# An antibody Fv on the acidic face of a barnase inhibitor

The surface covered by this antibody Fv consisted of a loop bearing a proline, an aspartate and a tyrosine, a neighboring helical stretch rich in carboxylates, and a rim of mixed charge. It belonged to a barnase inhibitor from Bacteroidota. All structures and binding outcomes described here were predicted by computation, and none was measured.

Target sequence: MKKFTIKADNLTDWKSFHREFKNILGFPDYYGENMNAWIDCVDELTEDEQAVIHIENGKSMRETVPEILDAFLECSAFVNYRKIEAGENPSLLVSLGF

Starting design: VH: QVQLQESGPGLVKPSETLSLTCTVSGFKRPSYAIHWVRQAPGKGLEWLGVITHDGSTYYNTPFTSRLTISVDTSKNQFSLKLSSVTAADTAVYYCARPRPTSFVHWGQGTLVTVSS VL: EIVLTQSPDFQSVTPKEKVTITCRASQSVSNKLHWYQQKPDQSPKLLIKHASTLQSGIPSRFSGSGSGTDFTLTINSLEAEDAATYYCQQTLKTPWTFGQGTKLEIK

Predicted structure:
Amino acid sequence: MKKFTIKADNLTDWKSFHREFKNILGFPDYYGENMNAWIDCVDELTEDEQAVIHIENGKSMRETVPEILDAFLECSAFVNYRKIEAGENPSLLVSLGF
Amino acid sequence: QVQLQESGPGLVKPSETLSLTCTVSGFKRPSYAIHWVRQAPGKGLEWLGVITHDGSTYYNTPFTSRLTISVDTSKNQFSLKLSSVTAADTAVYYCARPRPTSFVHWGQGTLVTVSS
Amino acid sequence: EIVLTQSPDFQSVTPKEKVTITCRASQSVSNKLHWYQQKPDQSPKLLIKHASTLQSGIPSRFSGSGSGTDFTLTINSLEAEDAATYYCQQTLKTPWTFGQGTKLEIK
């Protein structure tokens, strides 16, 4: 199981969100910096191995960047849903921590 | 679980267009990022280009005027076309899929010989 | 374009020996460097990803190290089946590039 830790302090706008995920999760340099691209890259990353994305102090995003938090949670759920529709097991765990 | 298979004619005449297909199976996704890599006989690996999940293409510099990579998403089929070929384009051609940057999945490769 | 230079180009080695192959990048690629093994008439096979992470199913005698510009693939206690050509690859920036290859033969 792959584990990725991202600090909520580094997620201050859409630009920093995409850069932080690209850097920590290792997305390609041609990454399109949008949530459709995010879904596709995370889907690839979890193709044959489960992953945990842990956001340190992730609850703070509700105050600082609520739209980004909502998109992160919705798109994470969609990654799992799309795998289930394809006859596969869900593969992505998310954690909002302290 | 993901399988890639290249297909196409093994012989192409000089100055004509080399045309190959990569078929992706064993995986149900609406889109893939697919890279093409070739290897001339006895030589090293050469990255040709990529078609990304959203259909954007990036080509290696020597090929920007001759290379076209495309996709038919309904069939999970990816095409490579290389125009104006010469003997220097004789190679084994591979398609490969990154995860997300290392090539875990490779096709078996198909030899294309450019000869009159 | 980021050029990768491998050393040596060719090496004949005795079974059970330790083998070291190097890859030098023309500029920093961070840890976005991967190693492949290719046997005659076969597709390349991923050995090491992100400089030092062993790919699933690869024997533990293979290891990778380095970051930035200088990288090393090490094969401990070489086996006859390890006779192959080895390539490094950078994936920091398109065009993605491969090293020229290192051919290992077993005595």
């Amino acid at each position: 199981m792959k584990k990725f830790t991202i600090k909520a302090d580094n997620l201050t706008d859409w630009k920093s969100f995409h850069r932080e995920f690209k850097n920590i999760l290792g997305f390609p340099d041609y990454y399109g910096e949008n949530m459709n691209a995010w879904i596709d890259c995370v889907d690839e990353l979890t193709e044959d191995e489960q992953a945990v994305i842990h956001i340190e102090n992730g609850k703070s995003m509700r105050e600082t960047v609520p739209e980004i938090l909502d998109a992160f949670l919705e798109c994470s759920a969609f990654v799992n849903y799309r795998k289930i529709e394809a006859g596969e097991n869900p593969s992505l765990l998310v954690s909002l921590g302290f | 679980q993901v399988q890639l298979q290249e297909s196409g004619p093994g012989l192409v005449k000089p100055s004509e267009t080399l045309s190959l297909t990569c078929t992706v199976s064993g995986f149900k996704r609406p889109s893939y990022a697919i890279h093409w890599v070739r290897q001339a006989p006895g030589k090293g690996l050469e990255w040709l280009g990529v078609i990304t999940h959203d259909g954007s293409t990036y080509y290696n510099t020597p090929f920007t005027s001759r290379l076209t990579i495309s996709v038919d998403t309904s069939k999970n089929q990816f095409s490579l076309k290389l125009s104006s070929v010469t003997a220097a384009d004789t190679a084994v051609y591979y398609c490969a899929r990154p995860r997300p940057t290392s090539f875990v999945h490779w096709g078996q490769g198909t030899l294309v010989t450019v000869s009159s | 374009e980021i050029v990768l230079t491998q050393s040596p180009d060719f090496q004949s080695v005795t079974p059970k020996e330790k083998v070291t192959i190097t890859c030098r990048a023309s500029q920093s690629v961070s840890n976005k460097l991967h190693w492949y093994q290719q046997k005659p008439d076969q597709s390349p096979k991923l050995l090491i990803k992100h400089a030092s992470t062993l790919q699933s199913g690869i024997p533990s005698r293979f290891s990778g190290s380095g970051s930035g510009t200088d990288f090393t693939l090490t094969i401990n206690s070489l086996e006859a089946e390890d006779a192959a050509t080895y390539y490094c690859q950078q994936t920091l920036k398109t065009p993605w590039t491969f090293g020229q290859g290192t051919k290992l033969e077993i005595k």

Binder residues carry the prefix H: or L: for the heavy or light chain, while target residues have none. Numbering is sequential along each chain. Each mutant was made from, and compared with, the best design so far, called the working design.

## The heavy chain around Y30

With H:T52F + H:P98K applied, predicted binding was greatly reduced. H:T52 in CDR-H2 had rested against Y30, while H:P98 in CDR-H3 had only grazed Y30 and E44. The mutant could not be placed reliably on the target. A phenyl ring may have crowded the tyrosine, or losing the proline may have loosened CDR-H3, but the two effects could not be separated.

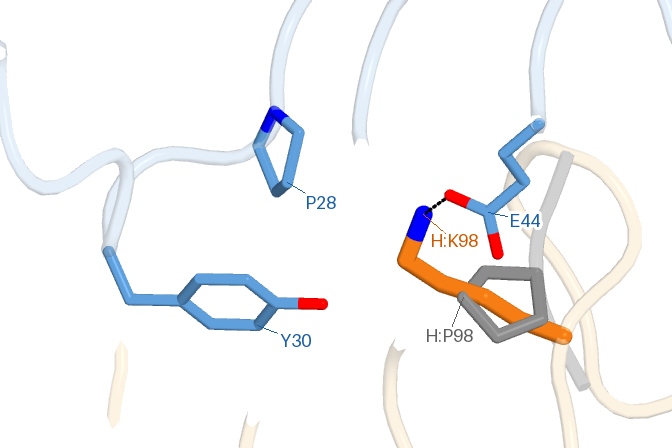
H:P98K is shown with P28, Y30 and E44, with the old side chain gray, the new one orange and target residues blue. The close-ups each come from a single predicted structure, whose polar contacts are dashed; the text follows the consensus of the predictions, so the two can differ.

H:H35W left the Fv a much weaker binder in the prediction. This CDR-H1 histidine had both lain against Y30 and hydrogen-bonded to it, and with tryptophan no trustworthy complex emerged. The larger indole probably could not fit the same space or reproduce the bond. The starting Fv remained the working design.

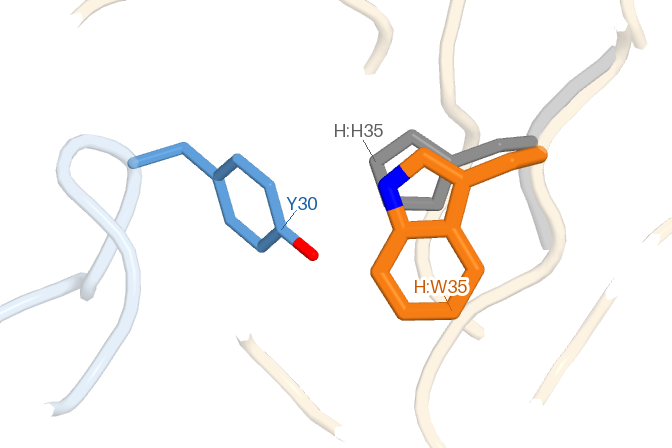
H:H35W is shown beside Y30, with the mutant laid onto the earlier design's pose.

## The loops along the acidic surface

The predicted effect of H:R99Q was stronger binding. The CDR-H3 arginine had contacted E44 and formed a salt bridge with D48. Glutamine lay against E44 and E47 and hydrogen-bonded to E47 and D48. Elsewhere, H:V2 met E47, H:P100 reached the target's F27, and H:H105 gained a hydrogen bond to D48. The shorter amide may have let the loop settle closer, outweighing the lost ion pair. This mutant became the working design.

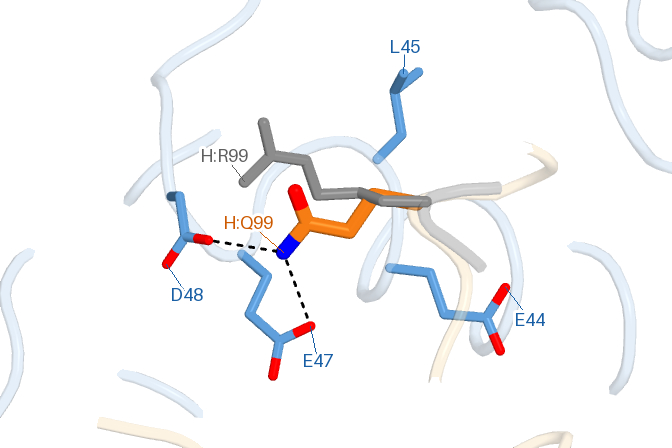
H:R99Q is shown with E44, L45, E47 and D48.

In terms of predicted binding, H:G26A was neither a gain nor a loss. Neither glycine nor alanine at this CDR-H1 position made lasting contact with the target. New contacts from H:F27 to E88 and from H:H53 to A37 brought no evident benefit, and glycine was kept.

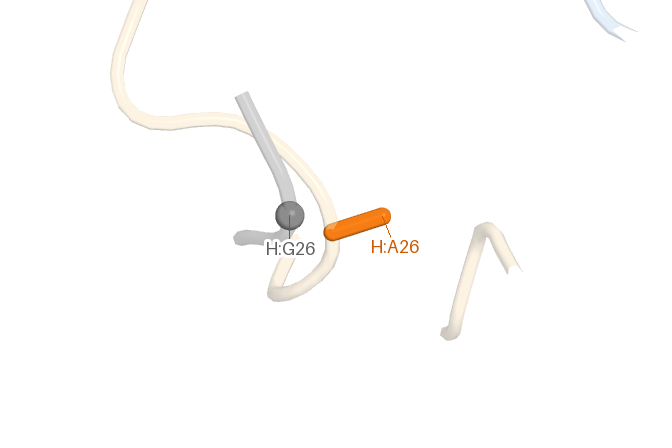
H:G26A is shown with no target residue close enough to be drawn.

With H:S31R + L:T94R applied, binding was predicted to be enhanced. H:S31 had only brushed D40, whereas arginine lay against it in a salt bridge, despite coming near the like charge of R82. In CDR-L3, L:T94 had already hydrogen-bonded to D29. Arginine preserved the bond from its own backbone, bonded to the backbone of D29, paired with that residue's carboxylate and reached Y30. Nearby, H:H53 gained a hydrogen bond to E44.

Both substitutions placed a long, positive side chain at an aspartate, a plausible source of the gain, although neither was tested alone. Both were carried forward.

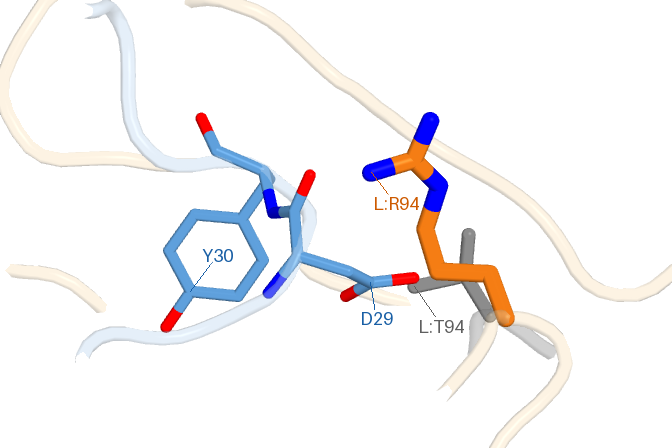
L:T94R is shown with D29 and Y30.

H:H53W + H:T101M left the Fv a far weaker predicted binder. H:H53 had sat against D40 and E44 and hydrogen-bonded to the latter, but tryptophan held no stable contact. Methionine extended the reach of H:T101 from P28 to the target's G26 and F27. Losing a compact polar ring among carboxylates seemed the likelier cause, though a cost from methionine could not be excluded. Neither was retained.

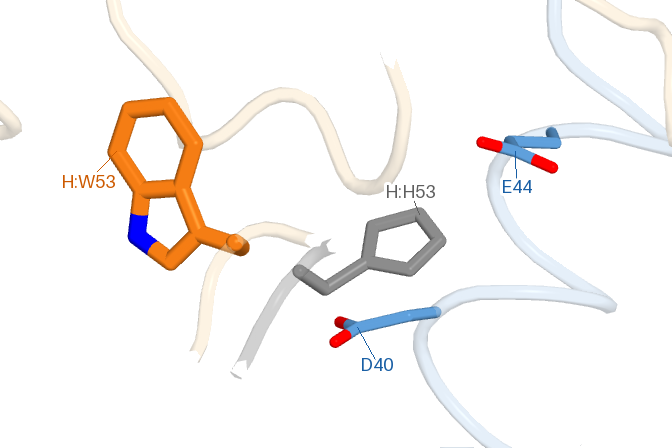
H:H53W is shown with D40 and E44.

The expected effect of H:F27L was neither stronger nor weaker binding. The CDR-H1 phenylalanine had leaned on E47, while leucine only skimmed E47 and E88. That aromatic contact with a charged side chain was apparently worth little. The working design kept phenylalanine.

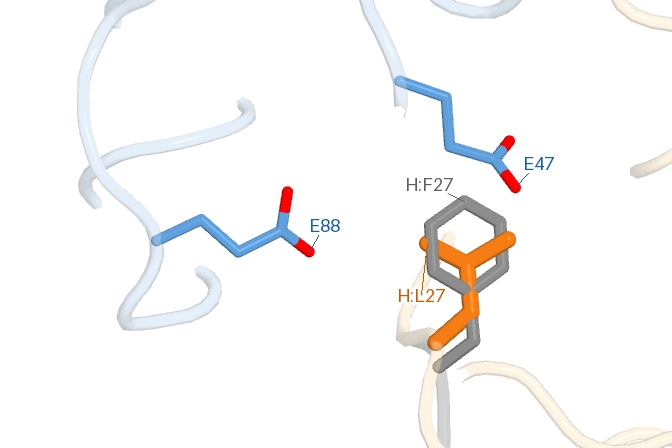
H:F27L is shown with E47 and E88.

In modelled binding, L:K93R came out level with the working design and was not adopted. Lysine and arginine alike made only glancing contact with D29. Unlike its neighbor L:R94, this side chain seemed poorly placed to pair with the aspartate.

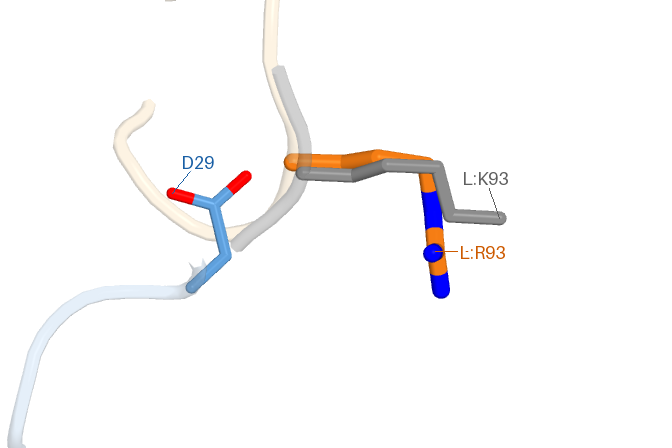
L:K93R is shown with D29.

## CDR-H3 and the flank near E47

With H:P100L applied, computed binding was enhanced. Proline had touched the target's F27, P28, E44 and L45. Leucine shifted toward the helix, lying against C41, E44 and L45, and its backbone hydrogen-bonded to E44. Unlike proline, leucine has a backbone NH to donate, so the gain may have combined that bond with a better nonpolar fit.

The surroundings also adjusted: H:A33 met Y30, H:Q99 bonded to the backbone of E44, and the framework residue L:K49 formed a salt bridge with D48. H:H53 lost its packing against E44 but kept its hydrogen bond. The substitution entered the working design.

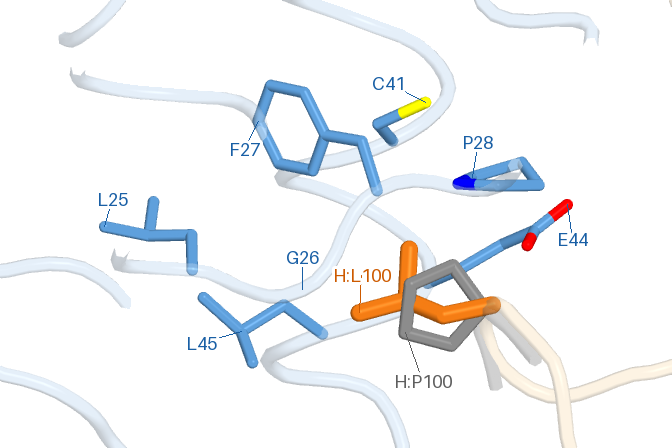
H:P100L is shown with the target's L25, G26, F27, P28, C41, E44 and L45.

H:F27N left the Fv an equally good binder by prediction. By now the phenylalanine only grazed E47 and E88, and asparagine grazed E88 alone. As with leucine, the result suggested a peripheral position with no need for a ring. The substitution was set aside.

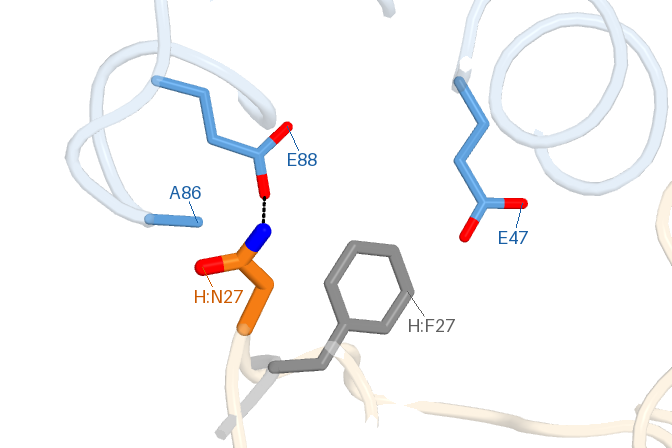
H:F27N is shown with E47, A86 and E88.

The predicted effect of H:Q99K was that binding became neither stronger nor weaker. Glutamine had hydrogen-bonded to D48 and to the backbone of E44 and L45. Lysine ran along E44, L45 and E47, bonded to the backbone of E47 and formed a salt bridge with E49, while the bridge from L:K49 to D48 disappeared. These changes may have cancelled out, and glutamine stayed.

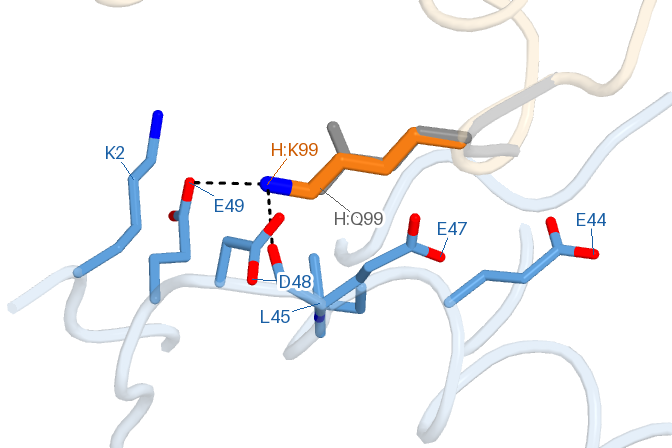
H:Q99K is shown with K2, E44, L45, E47, D48 and E49.

## The target loop from P28 to Y30

In terms of predicted binding, H:H35S + H:T101W was a large step backward. The histidine had held Y30 and the threonine had rested on P28, but the mutant gave no dependable binding geometry. Serine may have been too short to reach Y30, just as tryptophan had seemed too large there. The new bulk at H:101 could also have been responsible, and both substitutions were dropped.

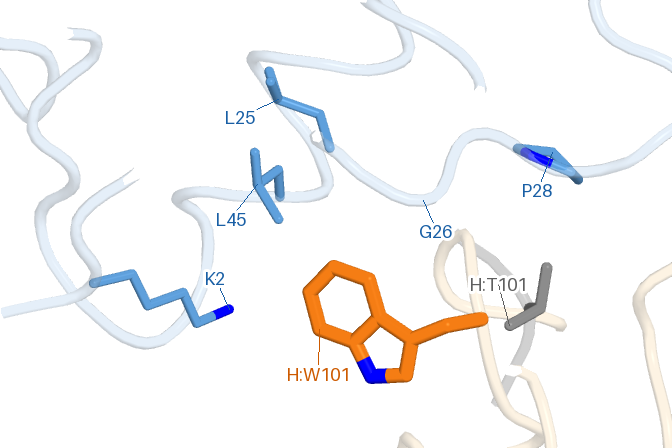
H:T101W is shown with the target's K2, L25, G26, P28 and L45.

With H:A33V + L:K93Y applied, modelled binding was reduced. Alanine had fitted against Y30, yet the larger valine only brushed Y30 and E44. Tyrosine at L:93 remained as marginal to D29 as lysine had been. H:R97 gained a salt bridge with E44, but H:R31 no longer lay against D40, H:P30 left R82, and H:Q99 lost its bond to the E44 backbone. The branched valine may have nudged the heavy chain out of register, though it was not tested alone. The pair was rejected.

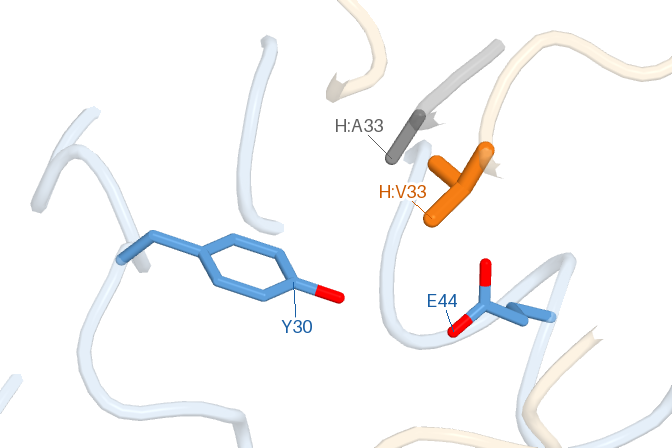
H:A33V is shown with Y30 and E44.

L:K93S left the Fv an equally good predicted binder and was not carried forward. Serine, like lysine, scarcely reached D29, which suggested that neither length nor charge mattered much here.

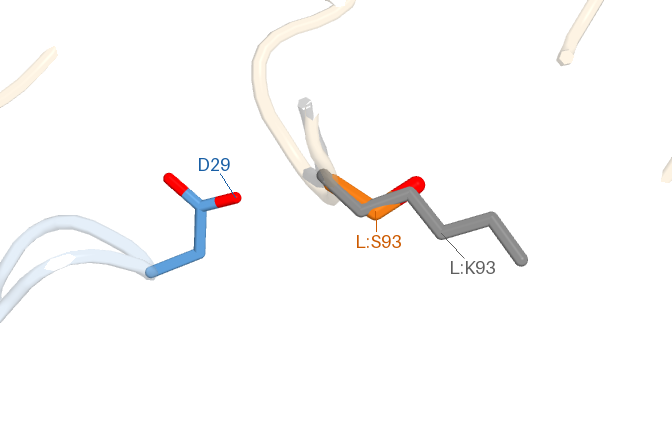
L:K93S is shown with D29.

## The charged margins of the site

The expected effect of H:Q99L was unchanged binding. Leucine gave up the glutamine's hydrogen bonds and instead lay against E44, E47 and D48. Glutamine, which was kept, had thus been matched by both a positive and a nonpolar residue. The original arginine's disadvantage may therefore have come from its size or shape more than its charge, although it was compared in an earlier design.

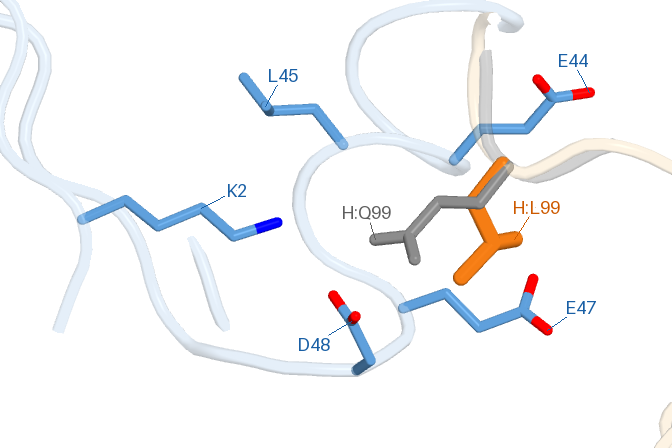
H:Q99L is shown with K2, E44, L45, E47 and D48.

In computed binding, H:R29E + H:V50L was a step backward from the working design. H:R29 had formed salt bridges with D43 and E88 despite lying near R82 and K83. Glutamate did not exploit those positive neighbors and merely grazed R82. Leucine at H:50 still contacted Y30, as valine had, but the hydrogen bonds from H:H53 to E44 and from L:R94 to the D29 backbone were lost. Charge reversal was a plausible cause, as was added bulk beside Y30, and neither substitution was kept.

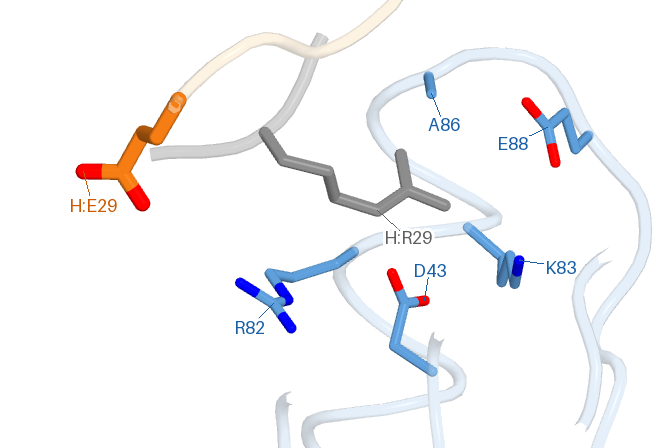
H:R29E is shown with D43, R82, K83, A86 and E88.

With L:K93I applied, predicted binding was maintained. Isoleucine made the same slight contact with D29 as every other residue tried there, consistent with a side chain at the fringe of the interface. Lysine remained.

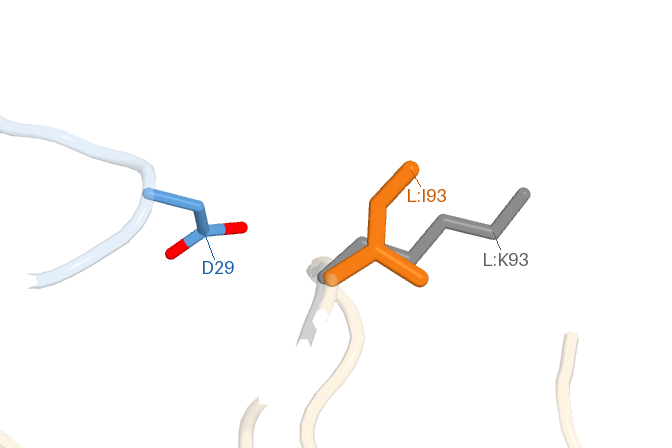
L:K93I is shown with D29.

## The interface as a whole

The best design carried H:S31R + H:R99Q + H:P100L + L:T94R. It was predicted to bind far better than the starting Fv, and its interface was modelled with confidence.

Final design: VH: QVQLQESGPGLVKPSETLSLTCTVSGFKRPRYAIHWVRQAPGKGLEWLGVITHDGSTYYNTPFTSRLTISVDTSKNQFSLKLSSVTAADTAVYYCARPQLTSFVHWGQGTLVTVSS VL: EIVLTQSPDFQSVTPKEKVTITCRASQSVSNKLHWYQQKPDQSPKLLIKHASTLQSGIPSRFSGSGSGTDFTLTINSLEAEDAATYYCQQTLKRPWTFGQGTKLEIK

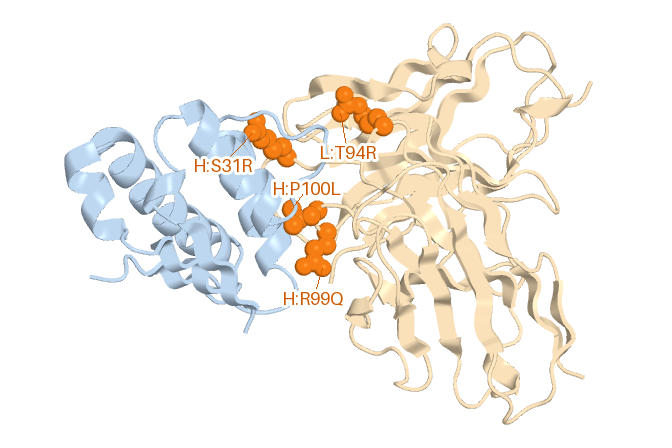
The whole final complex is shown with the target pale blue, the binder pale orange and the side chains that differ from the start as orange spheres.

The predictions favored positive side chains that actually reached the target's carboxylates: H:R29 at D43 and E88, H:R31 at D40, H:R97 at E47, L:K49 at D48 and L:R94 at D29. Charge was not rewarded everywhere. At H:99, glutamine beat arginine and was equalled by lysine and leucine, while H:100 did better with leucine, which offered a nonpolar side chain to C41 and L45 and a backbone hydrogen bond to E44.

Around Y30, the predictions favored the existing lining of H:A33, H:H35, H:V50, H:T52, H:Y58 and L:W96, flanked by histidine at H:53 facing E44 and a small threonine at H:101 against P28. The single substitutions at H:26, H:27 and L:93 made no appreciable difference. The clearest thing to avoid was a bulky replacement for H:H35. On the less direct evidence of paired substitutions, the predictions also favored keeping H:29 positive and avoiding larger side chains at H:33, H:50, H:52, H:53 and H:101.